# Questions at a Helical Surface: An Antibody against an Anaerolineae Coiled-Coil Protein

One glutamate on the target's helical surface is held twice by the starting antibody: by a backbone hydrogen bond and by a salt bridge. The target is a coiled coil domain-containing protein from Anaerolineae, and the binder is an antibody Fv. The structures, like the gains and losses in binding, come from a computational model judging predicted interfaces; nothing here is measured.

Target: MLNLNKQTIEAYQQKMRAQIKEMKAGMQMLEARAENTGADMRIQYQKNMNDWKSRIEEIEAKLNKLSGSSEDAWNDIRSGIDNTMNELQTSIQKAIDQLKN

Starting antibody, heavy chain then light chain: VH: QVQLVQSGGGVVQPRRSLRLSCAASGFIFMFRDMHWVRQAPGKGLEWVAVITLNSTEKYYADSVKGRFTVSRDNSKNTLYLQMNSLRAEDTSVYYCAREEPIFDGSLVIPSPLDTWGQGTLVTVSS VL: QPVLTQPPSASGSPGQRVTISCSGSSSNIGDDYVNWYQQLPGTAPKLLIYSNNKRPSGVPDRFSGSKSGTSASLAISGLQSEDEAVYYCAAPDDSDDDGWVFGGGTKLTVL

Backbone model:
């Protein structure tokens, strides 16, 4: 029981850290593309980028707290992480669509 | 699991058109530059096209410029290749492929095609 | 005709070491990073080596790559029967509008 909870938490943490790494790399690519846009679009894009980085930091902090969680706390924290990740991906997709002109 | 599932191939007469589709799953499609690579029967690989993650840049091999158009729909996780004015020499298995970005510090260096679709045969025959 | 030149065939016995060459120019291999792809019969290509000498997860360390000047090399040590495939080198090419170039492929036979 206790060992299964640790393995499940560690597997989820590994999966989420891999997704965060992919998000960071994608945001780095998107930032490079935005440097060829006009000044107003770059300012709006920079605001979006700062928000996305802050939300990733929130997810990372929550991932670190999972290892000591009760079963109820684990489910609440995991659900919050999943929701934040989905909202983040939606927000980034909208920004990408706006860069198409 | 990371997958690229292709569709849309077949037998078509010269000077006709065909559209290939490549459906992506298991990764964040909107962040990846995507490629098409083809292989004529019994021959080697030939790069065909690339489209950037935000569709602002598209590049084509000389052999297909003006006839082929690459596009993507990030909301459907799908890559497309529109092939117009088809010729016999376009007969090939067409692969879609995902680019894995490689960073050297803040610099993106030329990056490999780490995941390939299963291939779609296009035969251009009179 | 491919911009990158590979021998059309290579062979070796199980346990031996085989080297496959790839010759290019200053506008591709000389200025850029070489990838290698393995294509088993009837299958799509698979990434084998990237950035000249790095292996993706799951590729055995008996596969190695190197680059010197305008040439690259793939080495396969401890040759096994499942290594029988066609091997392609690839590099970006900024001397024309093609963007990417592949070698003609080397068919490896395990004797």
């Amino acid at each position: 029981m206790l060992n299964l909870n640790k393995q499940t938490i560690e597997a989820y943490q590994q999966k989420m850290r891999a997704q965060i790494k992919e998000m960071k790399a994608g945001m780095q690519m998107l930032e490079a593309r935005a440097e060829n846009t006009g000044a107003d679009m770059r300012i709006q894009y920079q605001k979006n980028m700062n928000d996305w980085k802050s939300r990733i930091e929130e997810i990372e902090a929550k991932l670190n707290k999972l290892s000591g969680s009760s079963e109820d706390a684990w489910n609440d924290i995991r659900s919050g992480i999943d929701n934040t990740m989905n909202e983040l991906q939606t927000s980034i997709q909208k920004a990408i669509d706006q860069l198409k002109n | 699991q990371v997958q690229l599932v292709q569709s849309g191939g077949g037998v078509v007469q010269p000077r006709r058109s065909l559209r290939l589709s490549c459906a992506a799953s298991g990764f964040i499609f909107m962040f990846r530059d995507m490629h098409w690579v083809r292989q004529a029967p019994g021959k080697g690989l030939e790069w065909v096209a690339v489209i950037t993650l935000n569709s602002t840049e598209k590049y084509y091999a000389d052999s297909v410029k003006g006839r082929f158009t690459v596009s993507r729909d990030n909301s459907k996780n799908t890559l497309y290749l529109q092939m117009n004015s088809l010729r016999a020499e376009d007969t090939s298995v067409y692969y879609c492929a995902r680019e894995e970005p490689i960073f050297d510090g803040s610099l993106v260096i030329p990056s490999p095609l780490d995941t390939w679709g299963q291939g779609t045969l296009v035969t251009v025959s009179s | 005709q491919p911009v990158l030149t590979q021998p059309p065939s290579a062979s070796g016995s199980p346990g031996q070491r085989v080297t496959i060459s790839c010759s290019g120019s200053s506008s591709n291999i000389g200025d850029d990073y070489v990838n290698w792809y393995q294509q088993l019969p009837g299958t799509a290509p698979k990434l084998l080596i990237y950035s000249n000498n790095k292996r993706p997860s799951g590729v055995p360390d008996r596969f190695s790559g190197s680059k010197s000047g305008t040439s690259a090399s793939l080495a396969i040590s401890g040759l096994q029967s499942e290594d029988e495939a066609v091997y392609y080198c690839a590099a970006p090419d900024d001397s024309d509008d093609d963007g990417w170039v592949f070698g003609g492929g080397t068919k490896l036979t395990v004797l």

Numbering runs sequentially along each chain. The glutamate is target Glu22. Heavy-chain Ile28 supplies the backbone hydrogen bond and heavy-chain Arg32 the salt bridge, while heavy-chain Asp33 pairs with target Arg33. Nonpolar contacts surround them, and the main contacts all come from the heavy chain.

## Heavy-chain Phe31 and Phe103

Problem: What if both aromatic residues become polar amides? The edits are Phe31Gln in CDR-H1 and Phe103Asn in CDR-H3. Phe31 packs against target Met23, Gly26 and Ile92; Phe103 covers Ala25, Gln28 and Met29.

Solution: The variant is predicted to impair binding, so the starting design remains the running best. The model settles on no reliable placement for either new side chain. Polar amides probably suit these largely nonpolar surroundings poorly, though the two edits cannot be separated.

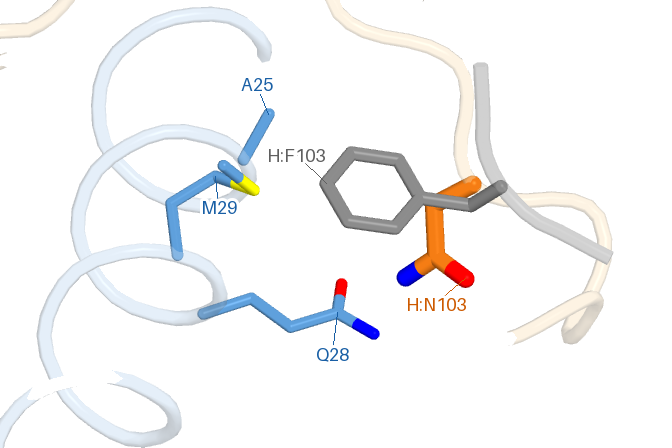
Close-up of heavy-chain Phe103Asn laid onto the earlier design's pose, old side chain gray and new one orange, with target Ala25, Gln28 and Met29 in blue. Throughout, dashed lines are the polar contacts of just the one model drawn; a bond that most other predictions lack is treated as absent in the text.

Problem: Could position 31 keep its ring but gain a hydroxyl? The only edit is Phe31Tyr, facing the same Met23, Gly26 and Ile92.

Solution: Predicted affinity falls, and Phe31 stays. The new contacts are not modelled with confidence. A likely reason is that the added polar group is unwelcome beside nonpolar target side chains.

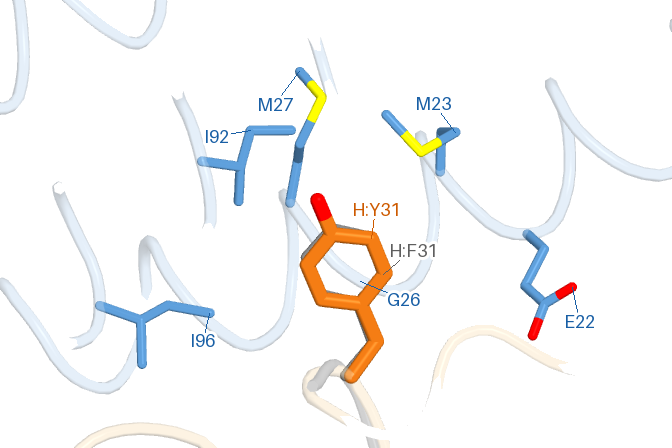
Close-up of heavy-chain Phe31Tyr laid onto the earlier design's pose, with target Glu22, Met23, Gly26, Met27, Ile92 and Ile96.

Problem: Would a more polar ring serve in CDR-H3? Phe103His replaces the phenylalanine that lies over target Ala25, Gln28 and Met29.

Solution: The calculation disfavors this variant, and the running best is unchanged. Histidine's position is too uncertain to list its contacts. Its polarity may be a drawback next to Ala25 and Met29.

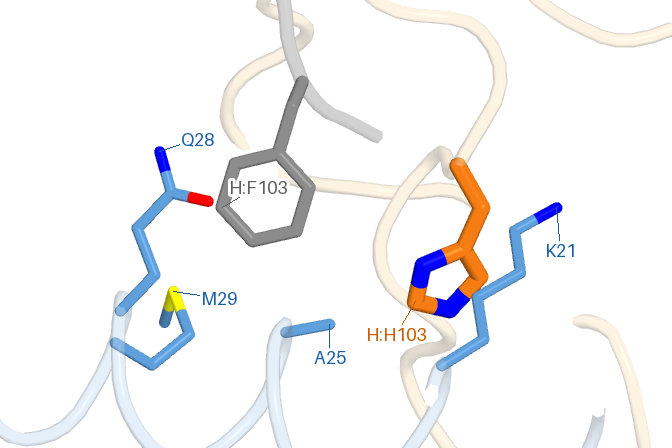
Close-up of heavy-chain Phe103His laid onto the earlier design's pose, with target Lys21, Ala25, Gln28 and Met29.

## The edges of the CDR-H1 and CDR-H2 surface

Problem: Can a larger polar residue do more at the edge of CDR-H2? The edit is Ser55Asn; the serine only grazes target Lys100.

Solution: The modelled interaction gets weaker, so Ser55 is kept. No dependable pose emerges for Asn55, and the slight original contact does not explain the loss.

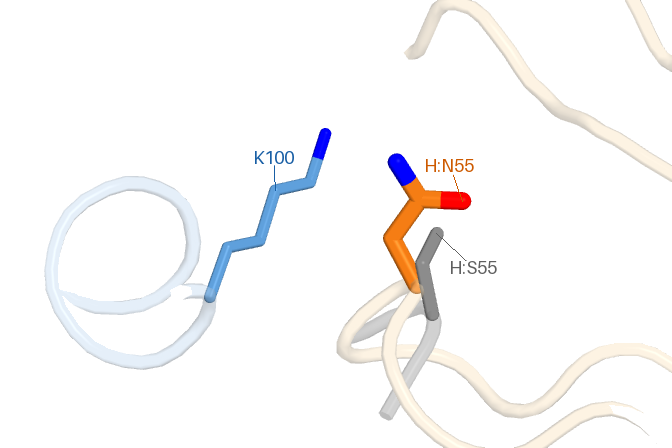
Close-up of heavy-chain Ser55Asn laid onto the earlier design's pose, with target Lys100.

Problem: What does a hydroxyl do at the start of CDR-H1? Phe27Tyr alters a residue with only marginal contact to target Glu22.

Solution: There is a predicted loss, and Phe27 remains in the running best. The tyrosine's placement is unclear, and so is the cause; contacts this sparse offer no explanation.

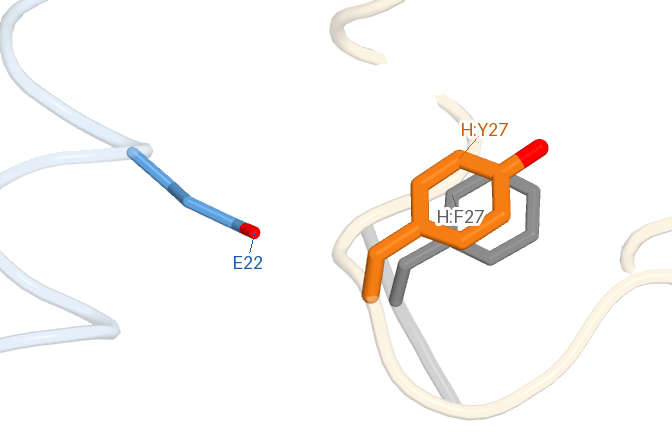
Close-up of heavy-chain Phe27Tyr, with target Glu22.

Problem: How does the surface respond to a polar residue in CDR-H1 together with a larger ring in CDR-H3? The edits are Met30Gln and Val108Tyr. Met30 spans target Gln89, Ile92, Gln93 and Ile96, and Val108 rests on Met29.

Solution: This pair is predicted to impair binding and is not carried forward. Neither replacement is placed reliably. Losing methionine's nonpolar side chain beside Ile92 and Ile96 may contribute, but the tyrosine could be responsible instead.

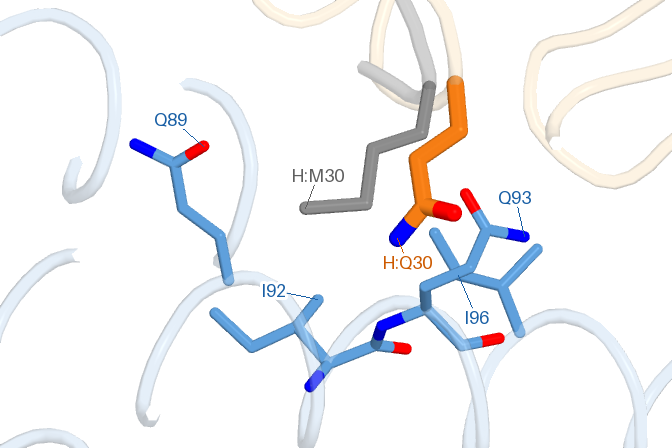
Close-up of heavy-chain Met30Gln laid onto the earlier design's pose, with target Gln89, Ile92, Gln93 and Ile96.

Problem: What follows from a larger side chain beside Glu22 and the removal of a charge from CDR-H2? The edits are Ile28Phe and Glu57Gly. Ile28 packs on target Glu22 and Met23 and makes its backbone hydrogen bond to Glu22; Glu57 just grazes Arg33.

Solution: Predicted affinity rises by a large margin, and both edits enter the running best. Phe28 keeps the backbone bond and now reaches Gln19, Glu22, Met23 and Gln89, while Gly57 has no steady contact. Elsewhere, Phe31 gains Leu30, Leu53 gains Ile96, and framework Asn74 hydrogen-bonds to Gln93, though Val108 loses Met29. The broader phenylalanine contact is a plausible source of the gain, but the edits came together.

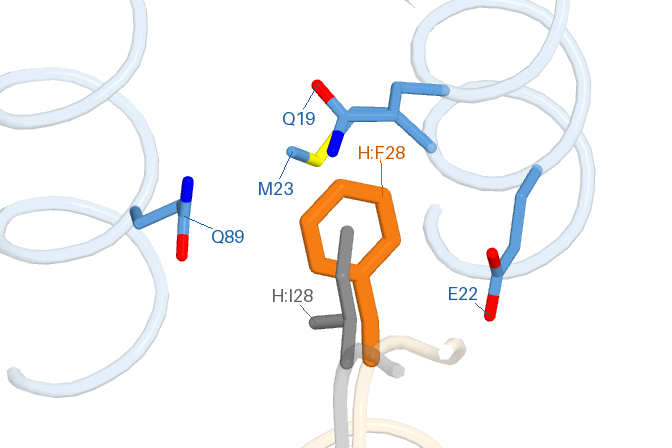
Close-up of heavy-chain Ile28Phe, with target Gln19, Glu22, Met23 and Gln89.

## CDR-H3 and the tip of CDR-H2

Problem: Does position 103 need an aromatic ring, or just a nonpolar side chain? The edit is Phe103Leu; in the running best, Phe103 packs on target Gln28 and Met29.

Solution: The variant is predicted to improve binding, and Leu103 is carried forward. It touches the same two residues. Phe31 adds contacts with Met29 and Ile96, and the side chain of Asn54 hydrogen-bonds to the backbone of Ile96, while Leu53 gives up Met29 and Leu30. Perhaps the smaller nonpolar side chain lets its neighbors settle better.

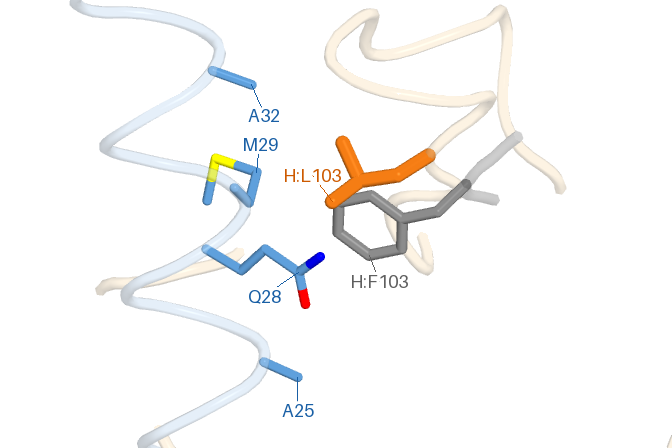
Close-up of heavy-chain Phe103Leu, with target Ala25, Gln28, Met29 and Ala32.

Problem: Can a long, charged side chain improve on the asparagine in CDR-H2? The edit is Asn54Arg. Asn54 hydrogen-bonds through its side chain to the backbone of target Ile96 and Leu99, and packs on Ile96.

Solution: The calculation strongly disfavors it, so Asn54 stays. Arg54 keeps a hydrogen bond to the backbone of Leu99 but loses Ile96, packing on Leu99 and Lys100 instead. Placing one positive charge near another, at Lys100, is a likely cost.

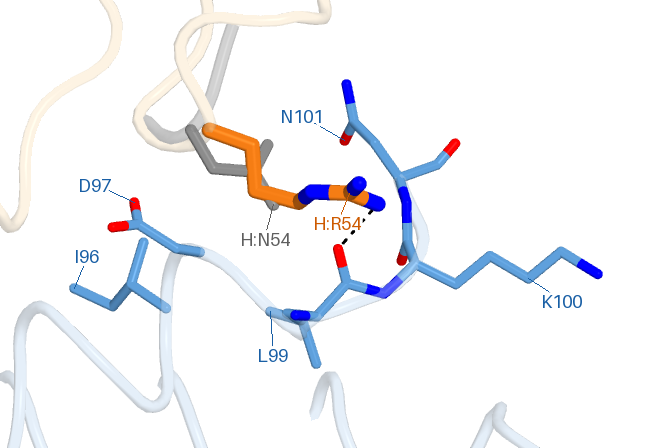
Close-up of heavy-chain Asn54Arg, with target Ile96, Asp97, Leu99, Lys100 and Asn101.

Problem: Do two lightly engaged aromatic positions tolerate different rings? The edits are Phe27Trp in CDR-H1 and Tyr59His in CDR-H2. Phe27 brushes target Glu22, and Tyr59 brushes Asn101.

Solution: Predicted binding is essentially unchanged, and the running best is retained. Trp27 still only brushes Glu22, and His59 has no steady contact. Arg32 also loses its salt bridge with Glu22, so the contacts do not explain why the result holds level.

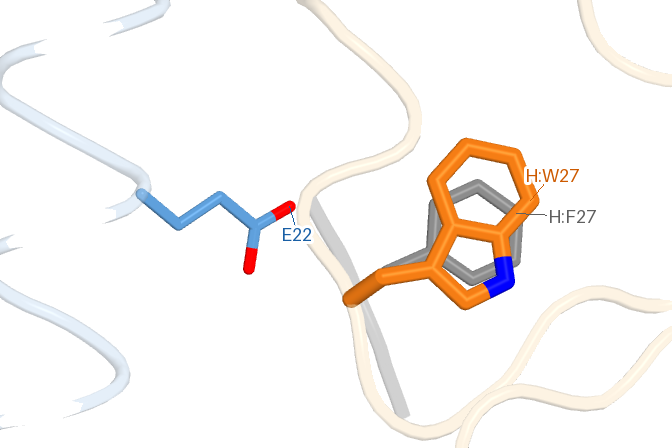
Close-up of heavy-chain Phe27Trp, with target Glu22.

Problem: What if a shorter polar residue takes position 54 while phenylalanine returns to CDR-H3? The edits are Asn54Ser and Leu103Phe. Asn54 bonds to the backbone of target Ile96 and Leu99, and Leu103 packs on Gln28 and Met29.

Solution: There is a predicted loss, and neither edit is kept. Ser54 merely skims Ile96 and Leu99. Phe103 still covers Gln28 and Met29, and Gly105 gains a backbone hydrogen bond to Gln28, but Met30 loses Met23 and Phe31 loses Met29. Serine's shorter side chain may explain the missing bonds; how much each edit costs is unresolved.

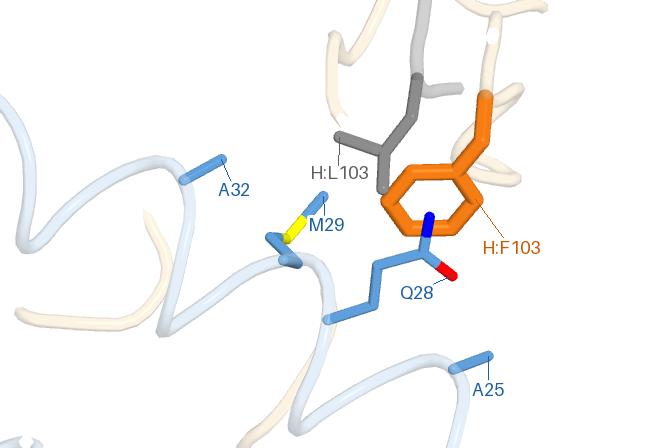
Close-up of heavy-chain Leu103Phe, with target Ala25, Gln28, Met29 and Ala32.

## CDR-H1 and its CDR-H2 partners

Problem: How much does the side chain at position 28 matter, apart from the backbone? Phe28Gly removes it. Phe28 packs on target Gln19, Glu22, Met23 and Gln89, with a backbone hydrogen bond to Glu22.

Solution: Predicted affinity falls sharply, and Phe28 stays. Gly28 retains the backbone bond but none of the packing. Met30 also loses Met23 and Gln89, and Asp33 loses its salt bridge with Arg33. The nonpolar side chain therefore seems to matter beyond the hydrogen bond.

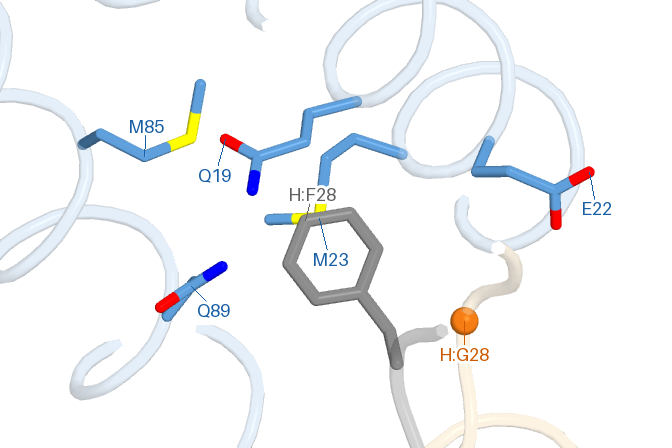
Close-up of heavy-chain Phe28Gly, with target Gln19, Glu22, Met23, Met85 and Gln89.

Problem: Might a positive charge near Glu22 replace the ring, with a large aromatic added in CDR-H2? The edits are Phe28Lys and Thr52Trp. Phe28 has the contacts just described; Thr52 barely meets target Asn101.

Solution: The modelled interaction gets much weaker, and the running best stands. Neither new side chain has a trustworthy position. Lysine lacks phenylalanine's aromatic surface, which may matter, but tryptophan's bulk could be equally to blame.

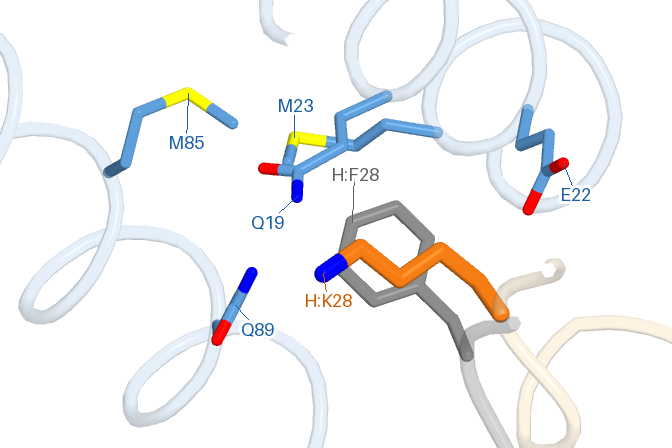
Close-up of heavy-chain Phe28Lys, with target Gln19, Glu22, Met23, Met85 and Gln89.

Problem: Leucine is accepted at position 103; what about position 31? The edits are Phe31Leu and Thr56Asp. Phe31 now packs on target Met23, Gly26, Met29, Leu30, Ile92 and Ile96, and Thr56 lightly touches Leu99 and Asn101.

Solution: A large predicted loss leaves the running best in place. The model gives no firm contacts for either replacement. Leucine has no ring to cover so broad a patch, a possible reason, though the new aspartate confounds the comparison.

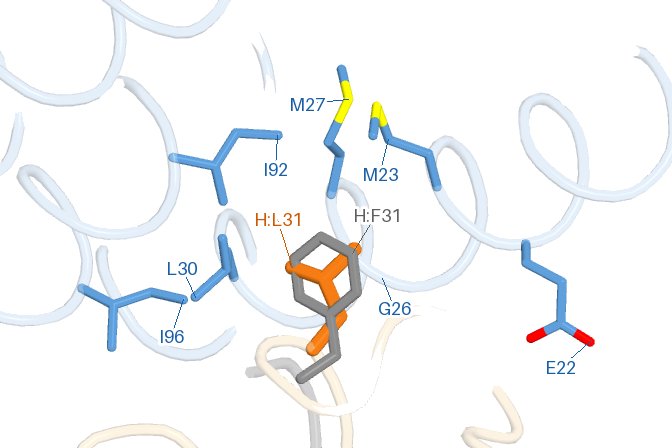
Close-up of heavy-chain Phe31Leu, with target Glu22, Met23, Gly26, Met27, Leu30, Ile92 and Ile96.

Problem: Does tyrosine at position 31 fare differently in this improved setting, alongside a lysine in CDR-H2? The edits are Phe31Tyr and Gly57Lys. Phe31 covers the same broad patch, and Gly57 grazes target Asn101.

Solution: The variant is predicted to impair binding badly, and neither edit is adopted. Tyr31 hydrogen-bonds to the backbone of Met23 and keeps most of its packing, but loses Met29. Lys57 packs on Asn101, while Met30 loses Met23. Tyrosine's polarity may again be costly, although lysine's share is unknown.

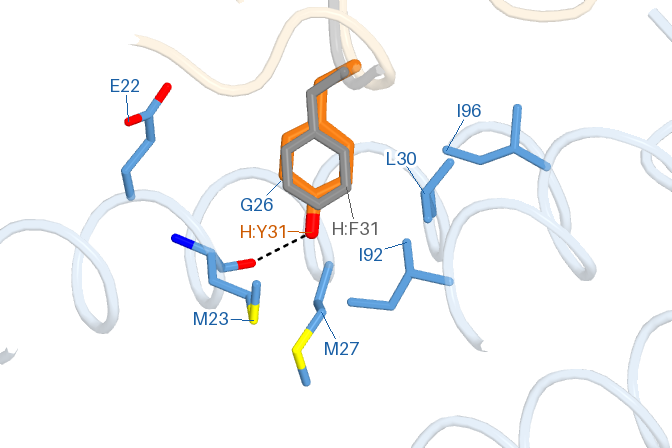
Close-up of heavy-chain Phe31Tyr, with target Glu22, Met23, Gly26, Met27, Leu30, Ile92 and Ile96.

Problem: Can the contacts of Met30 and Asn54 be met by other nonpolar side chains? The edits are Met30Leu and Asn54Trp. Met30 packs on target Met23, Gln89, Ile92, Gln93 and Ile96; Asn54 bonds to the backbone of Ile96 and Leu99.

Solution: The calculation disfavors the pair by a wide margin, and both original residues stay. Neither replacement is confidently placed. Tryptophan is bulky and lacks asparagine's amide, a plausible handicap, but leucine's effect cannot be isolated.

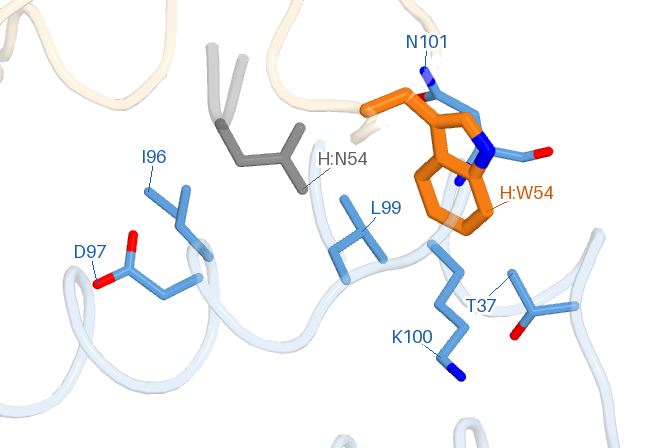
Close-up of heavy-chain Asn54Trp laid onto the earlier design's pose, with target Thr37, Ile96, Asp97, Leu99, Lys100 and Asn101.

## The best design and what this target wants from a binder

The overall best is the starting antibody with heavy-chain Ile28Phe, Glu57Gly and Phe103Leu, predicted to bind far better than the start. Whether it really binds is unknown.

Final antibody, heavy chain then light chain: VH: QVQLVQSGGGVVQPRRSLRLSCAASGFFFMFRDMHWVRQAPGKGLEWVAVITLNSTGKYYADSVKGRFTVSRDNSKNTLYLQMNSLRAEDTSVYYCAREEPILDGSLVIPSPLDTWGQGTLVTVSS VL: QPVLTQPPSASGSPGQRVTISCSGSSSNIGDDYVNWYQQLPGTAPKLLIYSNNKRPSGVPDRFSGSKSGTSASLAISGLQSEDEAVYYCAAPDDSDDDGWVFGGGTKLTVL

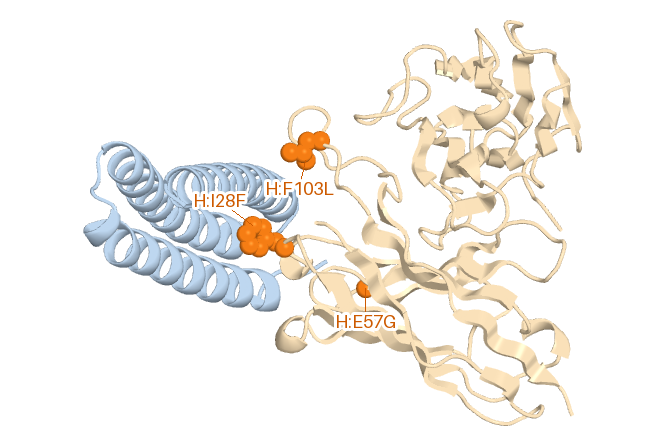
The whole final complex, with the target pale blue, the binder pale orange and the side chains that differ from the start as orange spheres.

The predictions favor a nonpolar CDR-H1 surface against the target's helices. Position 28 wants a phenylalanine: removing its side chain alone is very costly, although its advantage over isoleucine was seen only alongside Glu57Gly. Position 31 also favors phenylalanine; tyrosine alone is worse, and the doubt over leucine comes from its partner edit. Met30 appears valuable, but its replacements were never tried alone.

In CDR-H3, position 103 favors leucine over phenylalanine, while histidine does worse than phenylalanine. In CDR-H2, position 54 favors a compact asparagine that can bond to the target backbone near Ile96 and Leu99. Arginine there is strongly disfavored, and serine and tryptophan fail only in company. Arg32 and Asp33 offer charges complementary to target Glu22 and Arg33, but neither was edited, so their worth is untested.

The predictions advise against adding polarity at positions 31 and 103, stripping position 28, or placing positive charge near Lys100. Light contact is no guarantee of freedom either: Ser55Asn and Phe27Tyr each weaken the predicted interaction.